# A nanobody against a phage tail protein

The target, a phage tail protein from Pseudomonadota (possibly one domain of it): MKVEKRTIDALADSLAFHAYHFPGTTCTVAIAVMPDGFVAGTGKSACIDPAQFNSDTGYDIAVENARTDAVNRLWEMEGYRLKQAAKQNTL

The starting nanobody: QVQLVESGGGLVQAGDSLRLSCAASGRTFSSYPMGWFRQAPGKERERVASISITGSRTDYADSVKGRFTISRDNAKRTLYLQMNTLKPEDTAVYYCAAQSFSGKTYWGQGTQVTVSS

In silico complex, binder last:
């Protein structure tokens, strides 16, 4: 039994994102949240060179990273759910 | 940071089909929702279709539902619009768009589609 890509795609497309730029730094942190409020992933951005900092770019990168993290978690969580469902013979 | 280039436009007759492509370069095509817009002479640019980051969700303007299909291939960094049963009213410049999470919209330069009766 394997995880269906369309299941992960639907979950991933349902994610909402929130981000915060820490004043005085080049760091922005984002979370990826499922519709029920579960935090599925986190991500951050930072510039090596502070002169290159752009807040929109920092936001976009942090969210992109949070989304990637969440997608990896969704694959893991769905895989575990299927393993438990098969063990319990819930079909 | 994202560059978009449309192709596949041209002159066709009513009832014909045409497929538009949008090639993307730059940072992370596969991370943005995308869409097709069109603008006829003297009219405002209007949304034709939109597609989620994974492609699992799509939405269409009422005027094109059932005739047009939006799709994306994230591995090839390409967005598509399949246009079937074309009508003279579909004549417009068609634009590919991508929207970043911060709300920045990236536009292509457009491709002309002309449908003669």
């Amino acid at each position: 039994m394997k995880v269906e890509k369309r299941t992960i795609d639907a979950l991933a497309d349902s994610l909402a994102f929130h981000a915060y730029h820490f004043p005085g730094t080049t760091c922005t942190v984002a979370i990826a949240v499922m519709p029920d409020g579960f935090v599925a992933g986190t991500g951050k951005s930072a510039c090596i060179d502070p002169a290159q900092f752009n807040s929109d770019t920092g936001y976009d990168i942090a969210v992109e990273n949070a989304r990637t993290d969440a997608v990896n978690r969704l694959w893991e969580m769905e895989g575990y759910r299927l393993k438990q469902a098969a063990k319990q013979n819930t079909l | 940071q994202v560059q978009l280039v449309e192709s596949g436009g041209g002159l066709v007759q009513a009832g014909d089909s045409l497929r538009l492509s949008c090639a993307a370069s730059g940072r992370t095509f596969s991370s943005y929702p995308m869409g097709w817009f069109r603008q006829a002479p003297g009219k405002e640019r209007e949304r034709v279709a939109s597609i989620s980051i994974t492609g699992s969700r799509t939405d269409y303007a009422d005027s094109v539902k059932g005739r047009f299909t939006i799709s994306r291939d994230n591995a090839k960094r390409t967005l598509y619009l399949q246009m079937n049963t074309l009508k003279p009213e579909d004549t417009a410049v068609y634009y590919c768009a991508a929207q970043s999470f911060s709300g920045k919209t990236y536009w292509g330069q457009g491709t002309q589609v002309t449908v003669s009766s």

The site is acidic and mostly helical. On the target, one helical stretch presents D9 and D13, another runs from S55 through D60 and E64 to R67, and a strand supplies F17 and A19. The nanobody starts with CDR1 at E64, CDR2 around D13 and CDR3 near D60. Both chains are numbered sequentially, without an antibody numbering scheme.

All structures and binding outcomes here are computer predictions, not measurements. Each mutant is built on and compared with the incumbent, the best design up to that point.

## CDR2 and CDR3

T54H+S102R, in CDR2 and CDR3 respectively, gives a predicted gain and becomes the incumbent. H54 gives up threonine's side-chain hydrogen bond to target D13, keeps the backbone one, and extends its packing to target A12 and R67. R102 trades serine's hydrogen bonds to target D60 for a salt bridge with target D56 and a hydrogen bond to target S55. A positive charge suits this acidic surface, but the mutations arrive together and CDR1 contacts also shift, so neither can claim the gain yet.

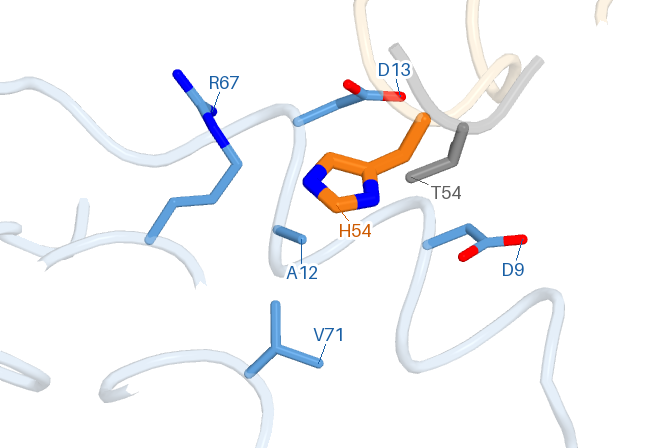
T54H beside target D9, A12, D13, R67 and V71, with the old side chain gray, the new one orange and target residues blue. The close-ups each come from a single predicted structure, whose polar contacts are dashed; some don't hold up in repeat predictions, and the text doesn't count them.

With I53V+S100A, predicted affinity falls sharply. Binder I53 had packed against target R67 and bonded to D13 through its backbone, while binder S100 only grazed target D60. The model cannot place this mutant reliably, so its contacts cannot tell us which shortened side chain is responsible.

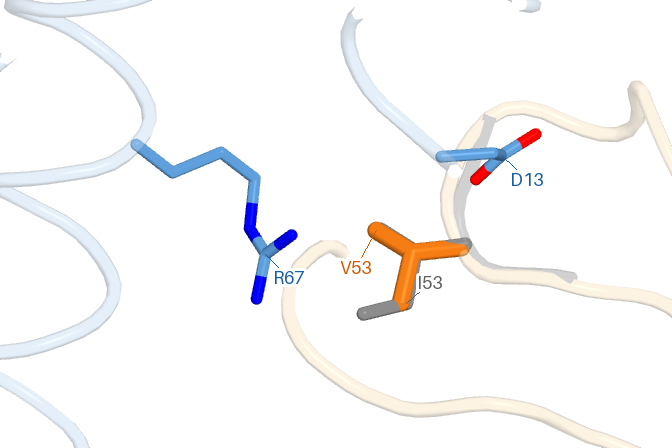
I53V near target D13 and R67, with the mutant laid onto the earlier design's pose.

G55S, in CDR2, leaves predicted binding about level, and the incumbent stays. Glycine's backbone hydrogen bond to target D13 gives way to a faint contact. A small side chain appears tolerable here, even without that bond.

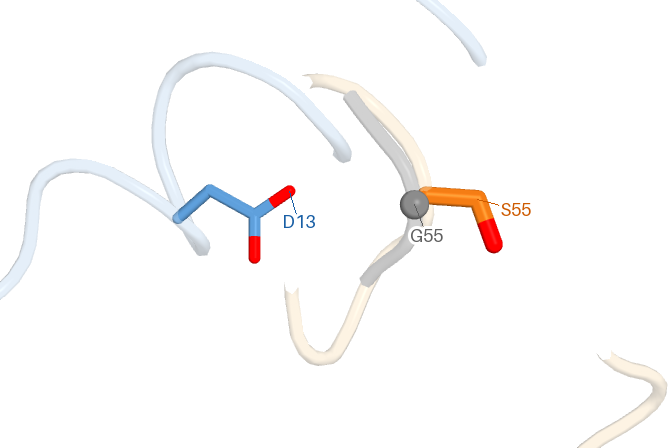
G55S next to target D13.

## The CDR1 edge and the loop around D13

R27K is predicted to be harmless, but no improvement, and is not kept. In the incumbent, this CDR1 arginine rests on target I61, whereas lysine finds no lasting partner. That contact seems dispensable.

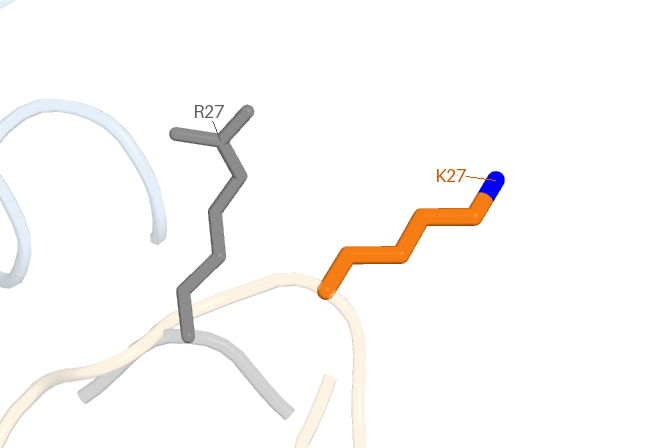
R27K, with the old binder laid onto the new pose and no target residue close enough to draw.

S52G makes the nanobody much less likely to bind, by the model. Serine packs against target D13 and hydrogen-bonds to it, while glycine hardly reaches it. Binder S56 loses its side-chain bond to D13 too. The hydroxyl probably helps organize the loop around the carboxylate, and glycine's flexibility may add to the cost.

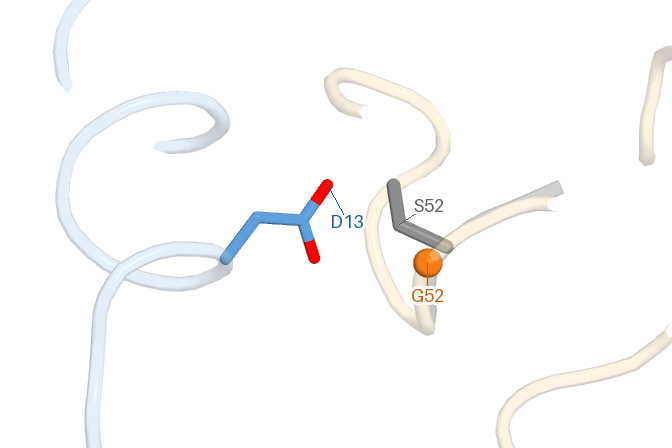
S52G beside target D13.

R57F, further along CDR2, brings a predicted loss. Phenylalanine still packs on target D13 but loses arginine's hydrogen bond to that residue's backbone. The ring offers neither a donor nor a positive charge, which plausibly matters beside an aspartate.

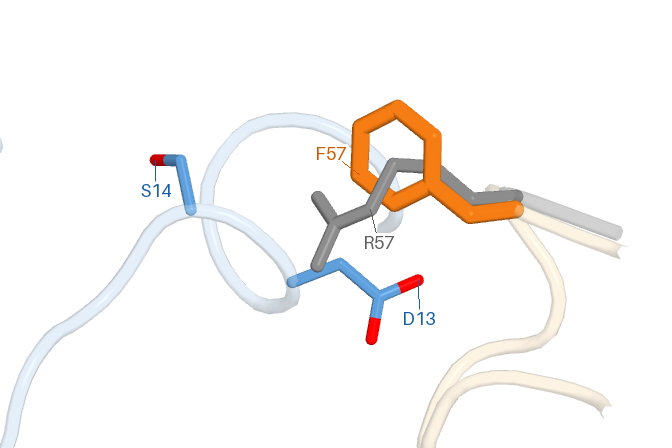
R57F near target D13 and S14.

For S56F+S100T, the predicted loss is large. Binder F56 retains serine's packing on target D9, A10 and D13 but lacks its side-chain hydrogen bond to D13. Binder T100 presses more closely on target D60 than serine did. Losing a hydroxyl beside the carboxylate is a reasonable suspect, although this pair cannot separate the mutations.

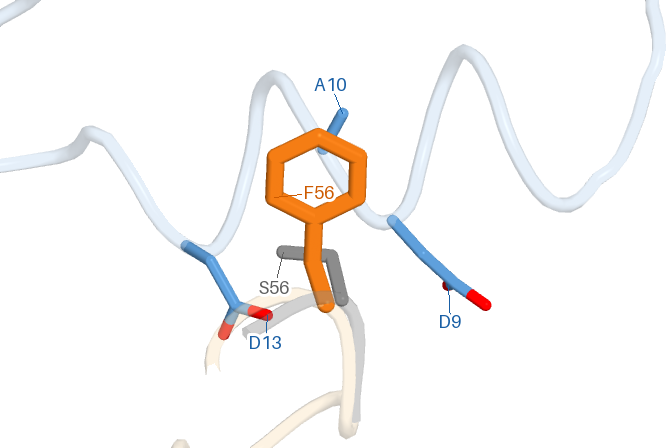
S56F against target D9, A10 and D13.

## Along the helix from D56 to R67

S31L, in CDR1, is predicted to be helpful and joins the incumbent. Serine only brushed target D60, E64 and R67. Leucine packs on E64 and makes a backbone hydrogen bond to it, although binder T28 and S30 lose their contacts with that residue. Glutamate has a nonpolar stem beneath its charged tip, and covering it may explain why leucine suits an acidic patch.

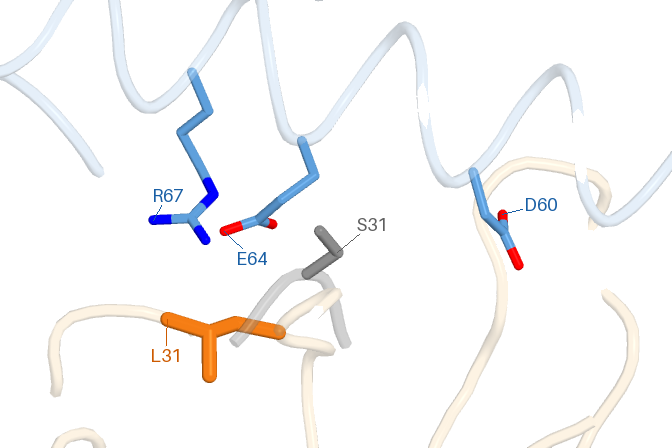
S31L among target D60, E64 and R67.

Predicted affinity drops steeply with the reversion R102S. Serine recovers its hydrogen bonds to target D60 but forfeits the salt bridge with target D56 and the packing on target Y59. Binder L31 and Y32 also lose hydrogen bonds. This isolates one mutation of the first pair: in the present background arginine matters, probably through both charge and reach.

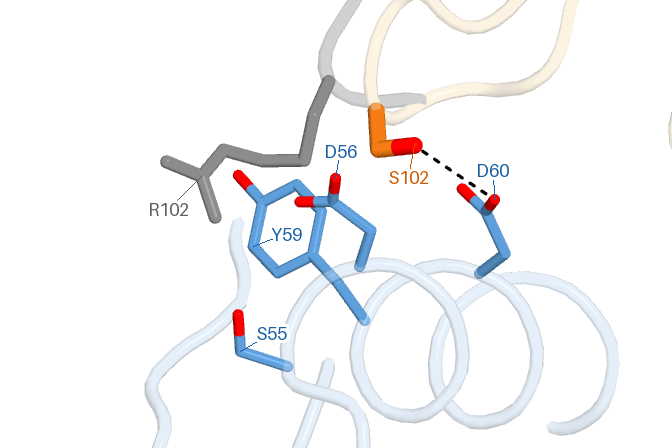
R102S near target S55, D56, Y59 and D60.

H54S likewise produces a large predicted loss. In the incumbent, histidine spans target D9, A12, D13 and R67, and hydrogen-bonds to R67. Serine bonds to D13 and the backbone of D9 but reaches neither A12 nor R67, and binder G55 and S56 loosen their hold on D13. Bridging the two helical stretches appears more valuable than extra local hydrogen bonds.

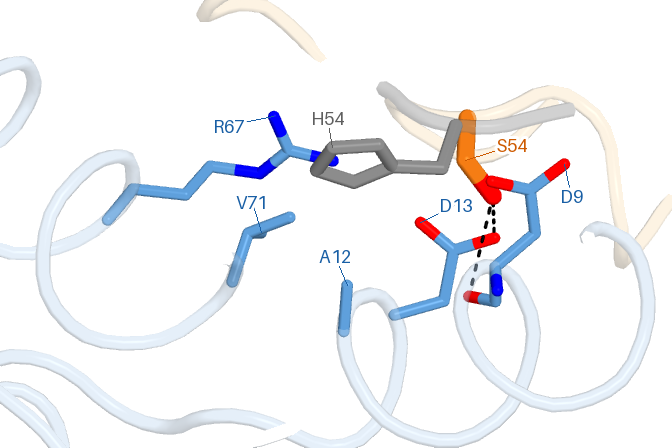
H54S with target D9, A12, D13, R67 and V71.

S100Y, in CDR3, is predicted to be very harmful. Like serine, tyrosine makes only glancing contact with target D60, so its own contacts explain little. Elsewhere, binder F101 loses its backbone bond to D60 and binder H54 its packing on R67, suggesting that the bulky ring disturbs how the loops sit.

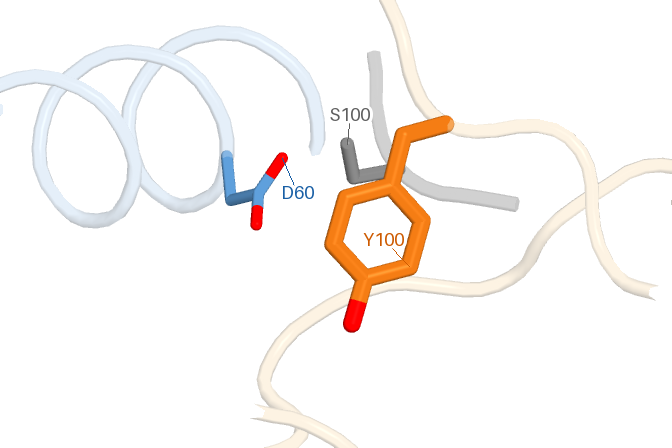
S100Y near target D60.

The mutant Y32S+R57Y is far less likely to bind, by the model. Binder Y32 had packed on and hydrogen-bonded to target D60, and the shorter serine keeps no stable contact. Binder Y57 loses arginine's bond to the backbone of target D13. The predicted cost of R57F makes position 57 a suspect, but the share due to Y32S is unknown.

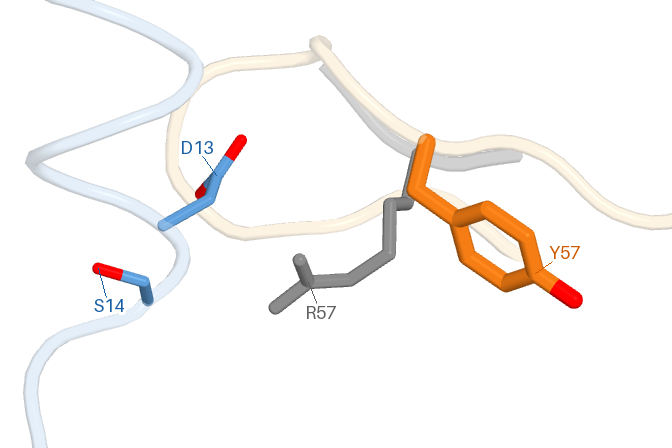
R57Y near target D13 and S14.

L31T decreases predicted affinity. Threonine still packs on target E64, but the backbone hydrogen bond disappears, and contacts regained by binder T28 and S30 do not compensate. As serine also ranks below leucine, the position seems to prefer a longer, nonpolar side chain.

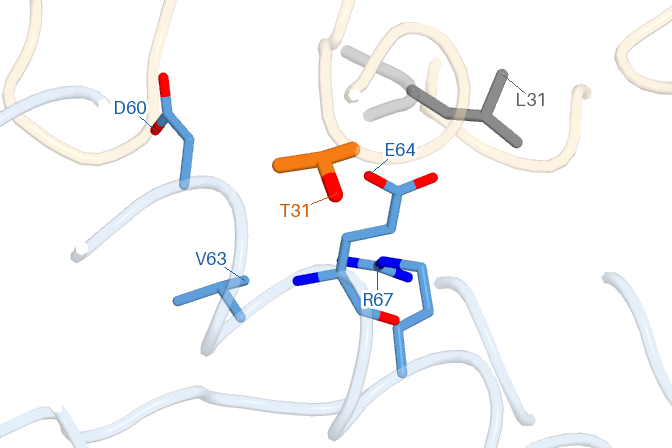
L31T alongside target D60, V63, E64 and R67.

## The nonpolar patch and the flanking loops

F101W results in a predicted loss. Both of these CDR3 rings pack against target F17, A19, Y59 and V63, but with tryptophan the backbone hydrogen bond to target D60 is gone. The larger ring may fit this nonpolar patch only by displacing the loop.

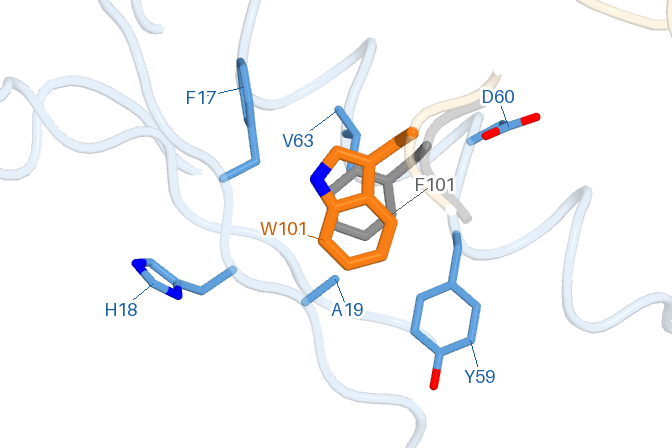
F101W among target F17, H18, A19, Y59, D60 and V63.

The model predicts a large loss for G55H. Histidine skims target K5, D9 and D13 without keeping glycine's backbone bond to D13, and binder L31 loses its bond to target E64. Serine gave up the same D13 bond at no evident cost, so bulk in this turn is the likelier problem.

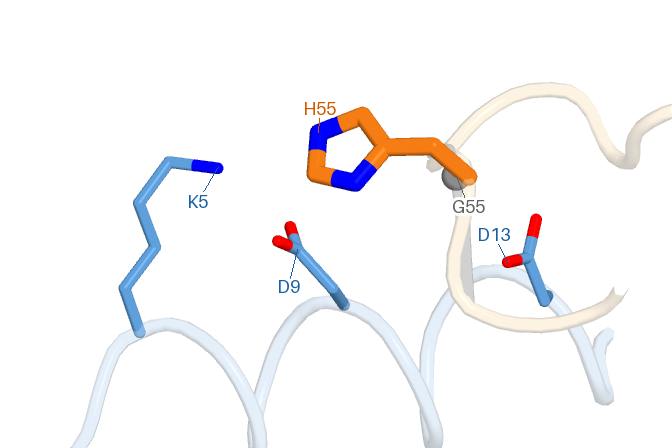
G55H near target K5, D9 and D13.

With S30V, in CDR1, predicted affinity increases, and the mutant becomes the incumbent. Serine had hydrogen-bonded to the backbone of target D60 and packed on E64. Valine drops the bond and lies across D60, I61 and E64, while binder L31 stops packing on E64. Broader nonpolar coverage of the helix apparently outweighs the lost bond.

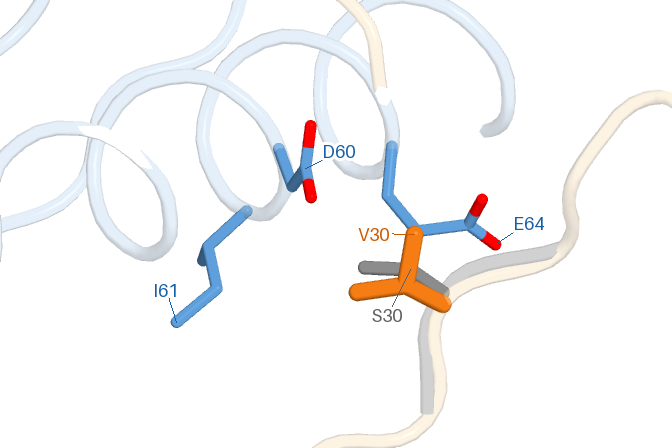
S30V against target D60, I61 and E64.

S56G is predicted to be harmful. The binder's backbone still bonds to target D13, but the hydroxyl bond and the packing on target A10 and D13 vanish. Phenylalanine also lacked that hydroxyl, and this single mutation gives cleaner support for its value.

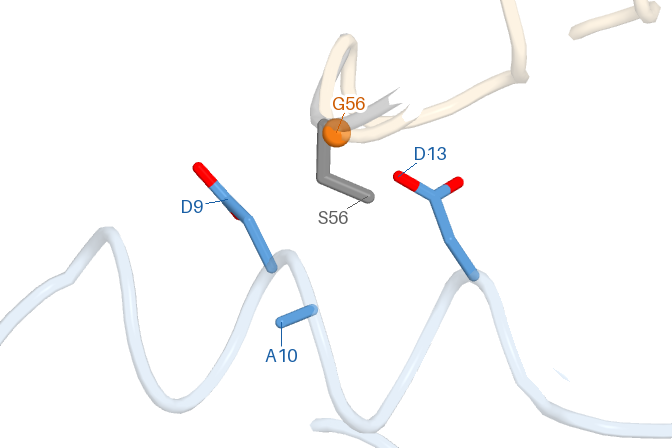
S56G beside target D9, A10 and D13.

F29H makes essentially no difference to predicted binding and is not adopted. Either ring in this CDR1 position has only marginal contact with target E64, so the interface has little to gain or lose.

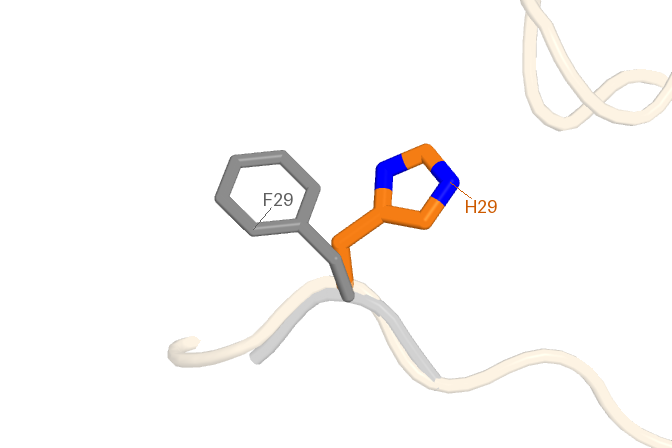
F29H, with no target residue close enough to draw.

## The whole interface

The best design overall carries S30V+S31L+T54H+S102R. It is predicted to bind far better than the starting nanobody, and the model is confident in its interface.

Its sequence: QVQLVESGGGLVQAGDSLRLSCAASGRTFVLYPMGWFRQAPGKERERVASISIHGSRTDYADSVKGRFTISRDNAKRTLYLQMNTLKPEDTAVYYCAAQSFRGKTYWGQGTQVTVSS

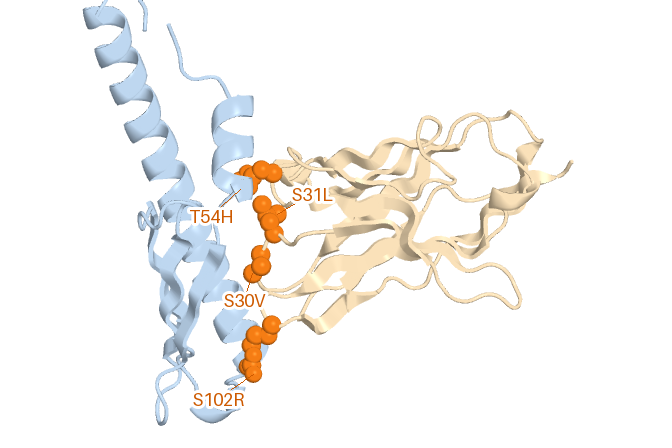
The final complex, with the target pale blue, the binder pale orange and side chains that differ from the start shown as orange spheres.

Around target D13, the predictions favor a CDR2 rich in hydrogen-bond donors: small hydroxyl side chains at binder positions 52 and 56, arginine at 57, and glycine or serine at 55. Histidine at 54 bridges to target R67, on which binder I53 also packs, though I53 is never changed alone.

Along the helix bearing target D60, I61 and E64, they favor nonpolar side chains, valine at binder position 30 and leucine at 31, with Y32 retained as a partner for D60. In CDR3, they favor phenylalanine at 101 for the nonpolar patch and arginine at 102 to reach target D56. Binder positions 27 and 29 tolerate the substitutions tried.

The predictions argue against bulky rings at binder positions 55 and 100, an aromatic at 57, a larger ring at 101, removing the hydroxyl at 52 or 56, and shortening 31, 54 or 102 to a small polar residue.